# Shaping a minibinder against the RayT transposase

A tryptophan sits on one helix of RayT, a REP element-mobilizing transposase from Oscillospiraceae. With a nearby tyrosine and phenylalanine, it forms an aromatic patch bordered by charged side chains. Here we follow a 69-residue minibinder as a script mutates it against this surface. All structures and shifts in binding come from computation, and none has been measured.

The target, which may be one domain of the protein: MDNGKIEAPFRKQLRLKGYNYSQAGYYFVTICTLHRREILGHAVGGDAHIAPSVLLSEIGAITEKYIKNIDSKYENVYVDKYAIMPNHIHMIIELKDGAMWASPPTNTIIPKIIRTLKTLVTKEAGTSIFQKSYYDHIIRDEADYFTKWNYIDTNPAKWADDEYCEAVPHPMK

The starting binder: MILVIIDESNSGSNSRREIKVVPDEKEFLEFAEKKYKEIVKKGLKRLSVFGFDLDNPDKVLYFLKFRLK

A model of the two together, with the target as the first chain:
């Protein structure tokens, strides 16, 4: 689609999409490294010249590659937003209608996606990287989506104060 | 008054955040359209546009999300 289709049909599509946008299921997911070891990278920046970010390690880069592959690997599954922190990963995953499982509504492809991601990283890194469990939260509305989105977006800037920066026994819900 | 927060990115990371206030829905949609055209021109893949009631910012009035191929 070229810029030529953006004008009149864009305004109609924009309004229709805006009012019907929440037809998908959205999930906030957190994956932690074994013992919260900071093996995915380290925080950089946060001064006047460089925006806060995480400089990925080799294992972090492998992990990012497989996260980026999720959109193409699974039909009707998209990673809307993610952050790879030194010892954990946050993602917002969108499941469109075709990716939902049968009843009850909480049954999804999410566990398969996360298990596969961990397995692919383990195989390429040559060692187990992640805790077996993960945290997930069903995003219920637009305000909840923005809260999780904003949390991910600001995570590199707030790494020093992050609950995962030091050993924390309970994952965020 | 509508508080607008823009997120534009390529793959859901390294996003660029922009904040603006506009007076009404018409201006909000025009600003969102402008941003959509900009990300197409820049070759970015993702755009999210949030609109909040400035007097009650816990209330999301608009949430627009676009993915480009």

At the outset, binder Ile5 and Phe50 lie against target Phe146 and Trp149. A binder loop meets the target strand carrying Tyr82, a binder helix covers target Phe10, and binder Lys65 and Arg67 pair with target Asp80 and Glu94.

Each design is made from the best one so far, called the parent. Mutations are always in the binder.

## 1. Glutamate in place of Lys34

Lys34 sits on the binder's helix and has no lasting contact with the target. The predicted outcome of reversing its charge is essentially no change in affinity. Glutamate finds no partner either, which probably explains the indifference. The starting design remains the parent.

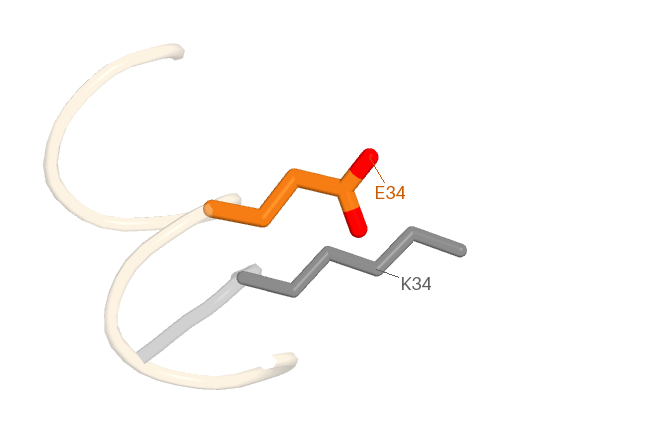
Glutamate (orange) in place of Lys34 (gray), with no target residue, blue in other close-ups, near enough to draw. The close-ups each come from a single predicted structure, whose polar contacts are dashed; only those that persist from model to model count as bonds in the text.

## 2. Leucine in place of both Phe52 and Phe63

On the third strand, Phe52 rests against target Phe146. On the fourth, Phe63 touches target Tyr21, Glu142 and Tyr145. In predicted binding, this variant falls far short of the parent and is dropped. It cannot be placed reliably on the target, so there are no contacts to explain the loss or assign it to either leucine.

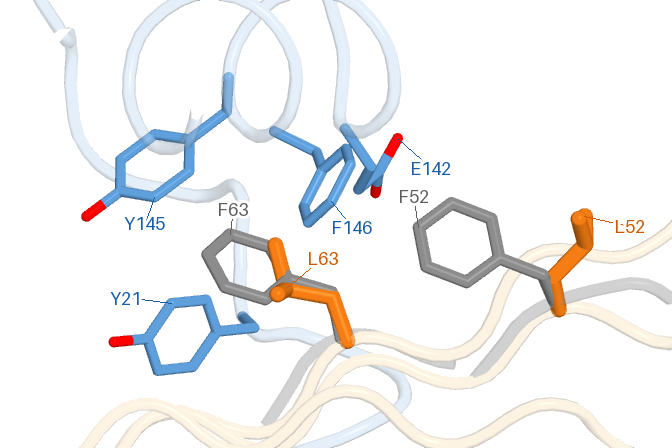
Leucines in place of Phe52 and Phe63, overlaid on the parent's pose beside target Tyr21, Glu142, Tyr145 and Phe146.

## 3. Serine in place of Arg17, glutamine in place of Glu33, leucine in place of Tyr62

The loop residue Arg17 lies on target Trp149, hydrogen bonds to Asn150 and forms a salt bridge with Asp153. Helical Glu33 touches target Phe10, while Tyr62, on the fourth strand, has no regular partner. Modelled binding moves sharply downward, and the parent stays. No dependable binding pose emerges. Losing the well-connected arginine is a plausible cause, though the three mutations cannot be separated.

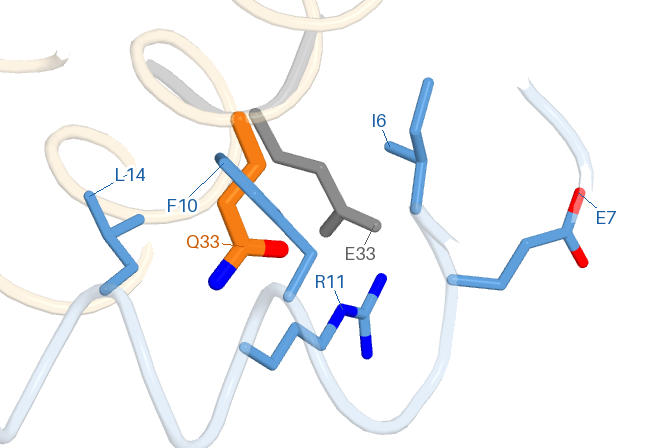
Glutamine in place of Glu33, overlaid on the parent's pose near target Phe10, Arg11 and Leu14.

## 4. Leucine in place of Ile5, lysine in place of Leu44

Ile5, on the first strand, contacts target Phe146 and Trp149, whereas Leu44 is in a loop without stable target contact. What follows from these mutations is a large predicted enhancement of binding, and this design becomes the parent.

Leu5 touches the same two rings, but the binder shifts. Its Asn10 now hydrogen bonds to the backbone of target Val79 and Tyr82, while its Asp7 gives up a hydrogen bond to target Trp149. Better seating of the loop may account for the gain, and either mutation could be responsible.

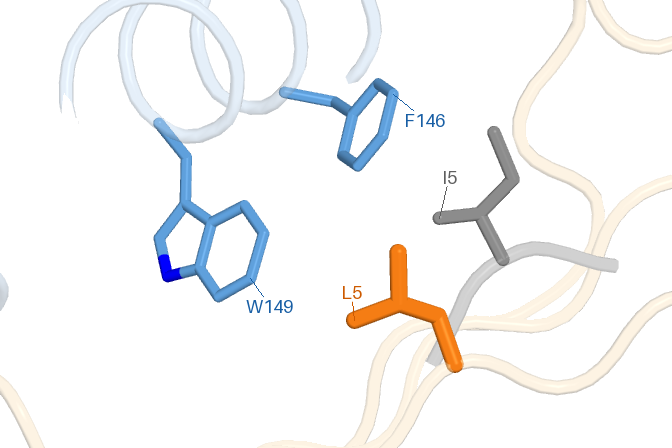
Leucine in place of Ile5, beside target Phe146 and Trp149.

## 5. Alanine in place of Asp7, threonine in place of Arg17

Asp7, on the first strand, pairs with target Lys81 and touches Trp149, but sits near the like-charged target Asp153. Arg17 engages target Trp149, Asn150 and Asp153. Once both are replaced, the computed interaction is undermined, so neither mutation is kept.

Ala7 still touches the tryptophan, Thr17 holds nothing, and binder Asn10 loses its hydrogen bonds as the pose moves. Any relief from repulsion seems too small to repay the lost salt bridges.

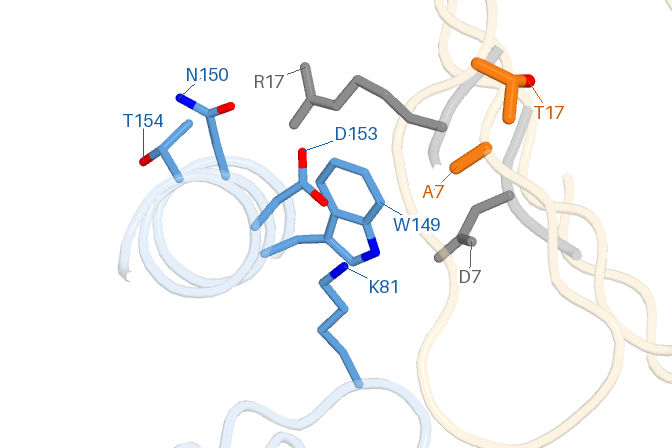
Alanine in place of Asp7 and threonine in place of Arg17, with target Lys81, Trp149, Asn150 and Asp153.

## 6. Valine in place of both Ser11 and Gly12

Both loop residues meet target Tyr82, Ser11 by packing and Gly12 through a backbone hydrogen bond. In silico, affinity declines steeply, and the parent is retained.

Those contacts survive, and Val12 even adds target Ala83, Ile152, Asp153 and Pro156. However, binder Ser13 lets go of target Val54. Branched valines restrict the backbone and may distort this loop despite the extra packing.

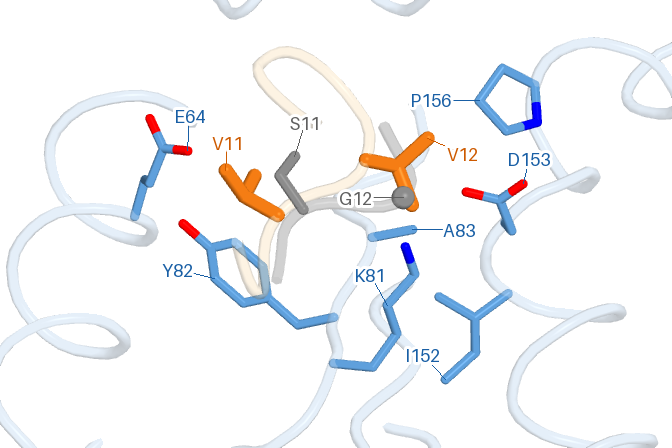
Valines in place of Ser11 and Gly12, near target Tyr82, Ala83, Ile152 and Pro156.

## 7. Glutamine in place of Phe28, arginine in place of Lys65

Helical Phe28 leans on target Leu14. Lys65, on the fourth strand, hydrogen bonds to target Tyr26 and pairs with Asp80 and Glu94. The prediction for this pair is a large loss of affinity, and it is discarded. The pose is too uncertain to show why. Glutamine removes a hydrophobic ring, and arginine keeps the charge but changes its shape, so either might matter.

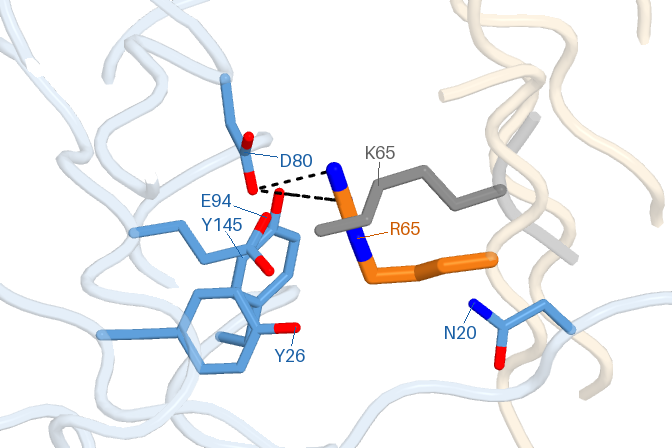
Arginine in place of Lys65, with target Tyr26, Asp80 and Glu94.

## 8. Tyrosine in place of Leu5, lysine in place of Arg17, valine in place of Phe50

All three old residues touch target Trp149, and Phe50 also reaches from the third strand across target Tyr145 and Phe146. The variant's modelled binding badly underperforms the parent, which stays.

In a shifted pose, Tyr5 loses steady contact, Lys17 keeps only the salt bridge to target Asp153, and Val50 reaches only the tryptophan. Thinner coverage of the aromatic patch is the likely cost.

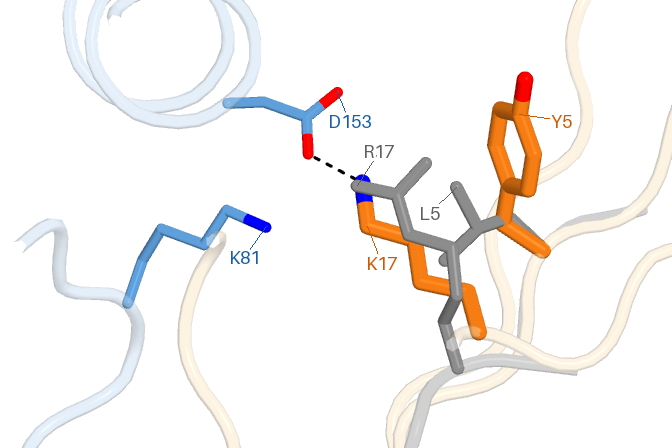
Lysine in place of Arg17 and tyrosine in place of Leu5 near target Lys81 and Asp153, with the parent overlaid on the new pose.

## 9. Histidine in place of Asn10, tyrosine in place of Ser11, glutamate in place of Ala32

Asn10 bonds to the backbone of target Val79 and Tyr82, Ser11 touches that same tyrosine, and helical Ala32 meets target Phe10. Per the model, binding moves far below that of the parent, and the design is set aside.

His10 keeps the backbone bond to target Tyr82 but not the link to Val79, and Tyr11 still packs against target Tyr82. Glu32 trades target Phe10 for a salt bridge with Arg11. As the binder shifts, its Ser13 also leaves target Val54, suggesting that bulkier residues unsettle the loop.

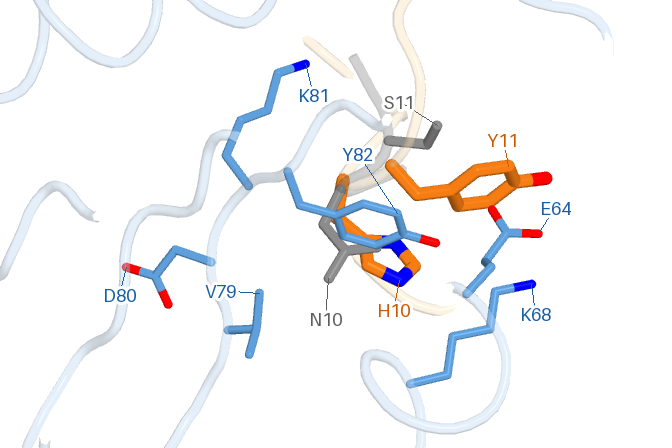
Histidine in place of Asn10 and tyrosine in place of Ser11, near target Val79, Lys81 and Tyr82.

## 10. Lysine in place of Ser13, histidine in place of Leu29

Ser13 tucks against target Val54 and Ala83, hydrogen bonding to the backbone of Val54 and Ile84. On the helix, Leu29 covers target Phe10 and Leu14. The expected consequence for binding is severe impairment, so the parent stands.

Lys13 only grazes target Leu56 and Glu64, and His29 has no settled contact. Lysine is probably too long for serine's niche, and histidine may suit the hydrophobic surface less well than leucine.

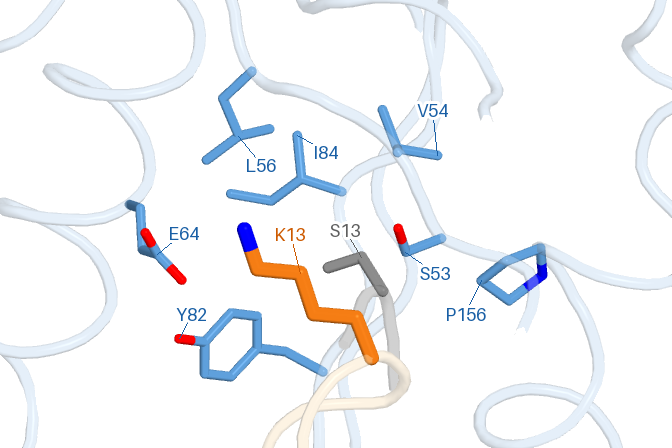
Lysine in place of Ser13, among target Val54, Leu56, Glu64 and Ile84.

## 11. Arginine in place of Ser11, aspartate in place of Glu25

Ser11 rests on target Tyr82, while helical Glu25 has no consistent target partner. With these mutations made, the predicted interaction is weakened, and they are not carried forward.

Arg11 gains a salt bridge with target Glu64 and a hydrogen bond to the backbone of Val54. Yet binder Ser13 loses its own hold on that valine, so the new bonds may displace a better arrangement.

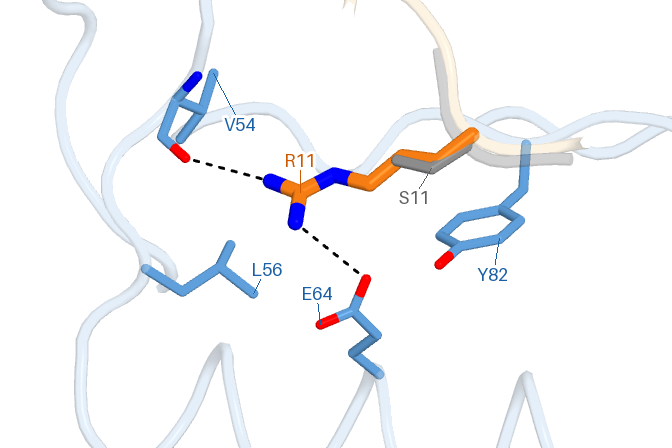
Arginine in place of Ser11, with target Val54, Leu56, Glu64 and Tyr82.

## 12. Leucine in place of Phe63

In the current parent, Phe63 contacts only target Tyr145. Computed affinity improves with leucine, making this the new parent.

Leu63 keeps that contact and adds target Glu142, perhaps because a smaller, nonplanar side chain fits this pose better. The same mutation was part of design 2, so that loss did not mean a ring is required here.

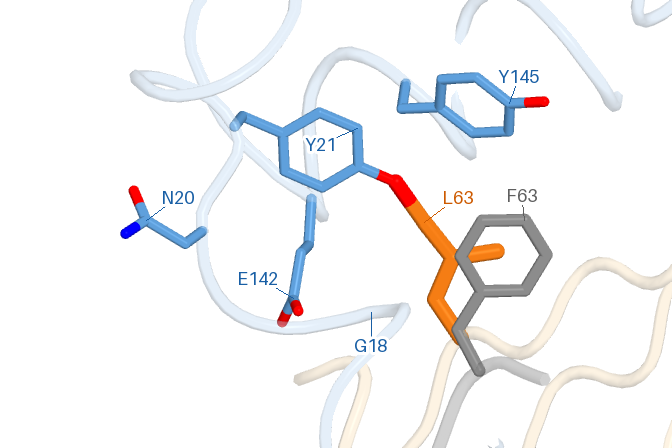
Leucine in place of Phe63, beside target Tyr21, Glu142 and Tyr145.

## 13. Glycine in place of Asn14

The loop residue Asn14 just brushes target Ser53. The predicted result of removing its side chain is a large loss of affinity, and the parent is unchanged.

Gly14 makes no stable contact, and the pose shifts. Binder Ser13 separates from target Val54, and binder Arg17 loses its hydrogen bond to target Asn150. Asparagine may help shape the loop for its neighbours, whereas glycine could leave it too flexible.

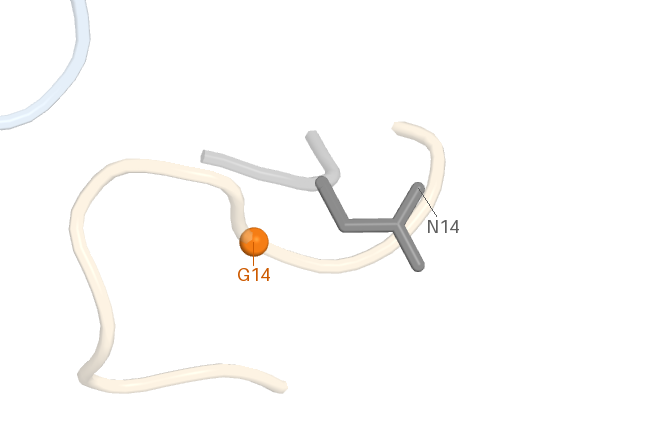
Glycine in place of Asn14, with the parent overlaid on the new pose and no target residue near enough to draw.

## 14. Lysine in place of Pro23, leucine in place of Phe52, tyrosine in place of Phe66

Pro23 lies in a loop with no sustained target contact. Phe52 touches target Phe146, and Phe66, on the fourth strand, touches target Phe10. This variant outperforms the parent in predicted binding and takes its place.

Leu52 keeps its predecessor's contact, while neither Lys23 nor Tyr66 steadily engages the target. Elsewhere, binder Lys69 gains hydrogen bonds to the backbone of target Tyr74 and Val77, and binder Leu5 slips off target Trp149. The benefit may be indirect, and no single mutation can claim it.

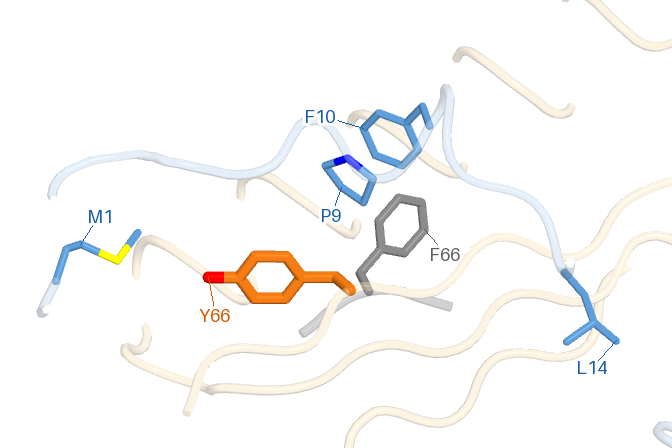
Tyrosine in place of Phe66, near target Met1, Pro9, Phe10 and Leu14.

## 15. Leucine in place of Pro57, phenylalanine in place of Tyr66

Neither the loop residue Pro57 nor Tyr66 has a firm target contact. Modelled binding drops a long way, so both are retained.

The new residues make no steady contact either, but the binder moves. Its Asp7 loses the salt bridge to target Lys81, and its Asn10 loses the bonds to target Val79 and Tyr82. Proline's rigidity might help maintain the pose, though local contacts offer no explanation.

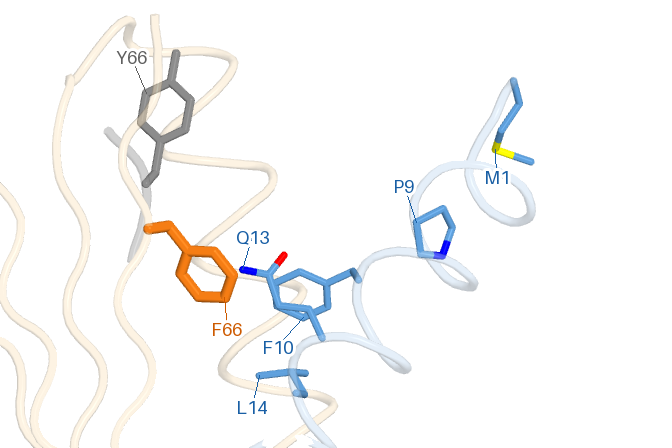
Phenylalanine in place of Tyr66, near target Pro9, Phe10, Gln13 and Leu14.

## 16. Glycine in place of Asn14, phenylalanine in place of Tyr66

Asn14 lightly touches target Ser53, and Tyr66 has no fixed partner. What follows, in the model, is a major impairment of binding, and the parent is kept.

Gly14 still skims that serine, and Phe66 picks up target Ile6 and Leu16. Binder Ser13, however, loses its packing against target Val54, Ala83 and Ile84. Design 13 points to glycine as the likely cause, leaving phenylalanine's share unresolved.

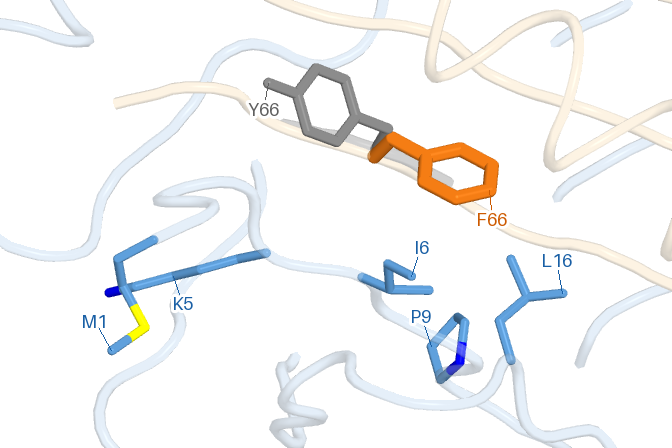
Phenylalanine in place of Tyr66, near target Ile6, Pro9 and Leu16.

## What RayT wants from a binder

The best overall is design 14, predicted to bind far better than the start, with a confidently modelled interface. It carries leucines in place of Ile5, Phe52 and Phe63, lysines in place of Pro23 and Leu44, and tyrosine in place of Phe66.

The final binder: MILVLIDESNSGSNSRREIKVVKDEKEFLEFAEKKYKEIVKKGKKRLSVFGLDLDNPDKVLYLLKYRLK

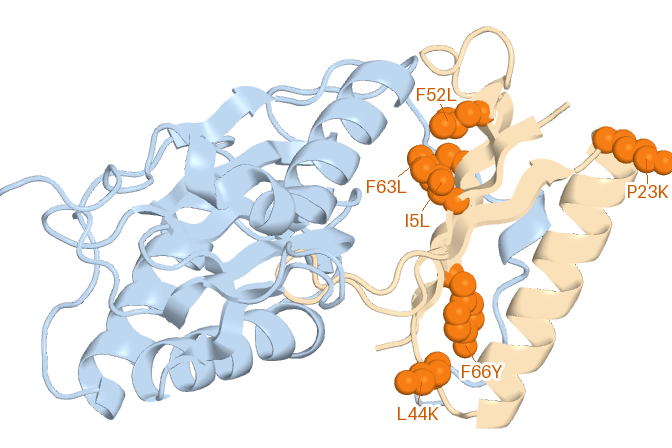
The final complex, with the target pale blue, the binder pale orange and side chains that differ from the start as orange spheres.

The predictions favor hydrophobic cover over target Tyr145, Phe146 and Trp149. Binder Phe50 spans the patch, supported by leucines at 5, 52 and 63. Context matters, since the last two fare poorly together in the starting sequence. Binder Ala32, Tyr36 and Leu64 cover a second hydrophobic spot at target Phe10.

Around these patches, the favored design matches charges. Binder Asp7 pairs with target Lys81, while binder Arg17, Arg46, Lys65 and Arg67 meet target Asp153, Asp71, Glu94 and Asp80, respectively. Every design that replaces Arg17 loses predicted affinity, although each has other mutations too.

Finally, the predictions favor a compact loop at binder positions 10 to 14 that hydrogen bonds to the target's backbone: asparagine at 10, serine at 11 and 13, glycine at 12 and a supporting asparagine at 14. They argue against bulky residues in this loop, glycine at 14, and new contacts that come at the expense of the loop's hold on target Val54, Val79 and Tyr82.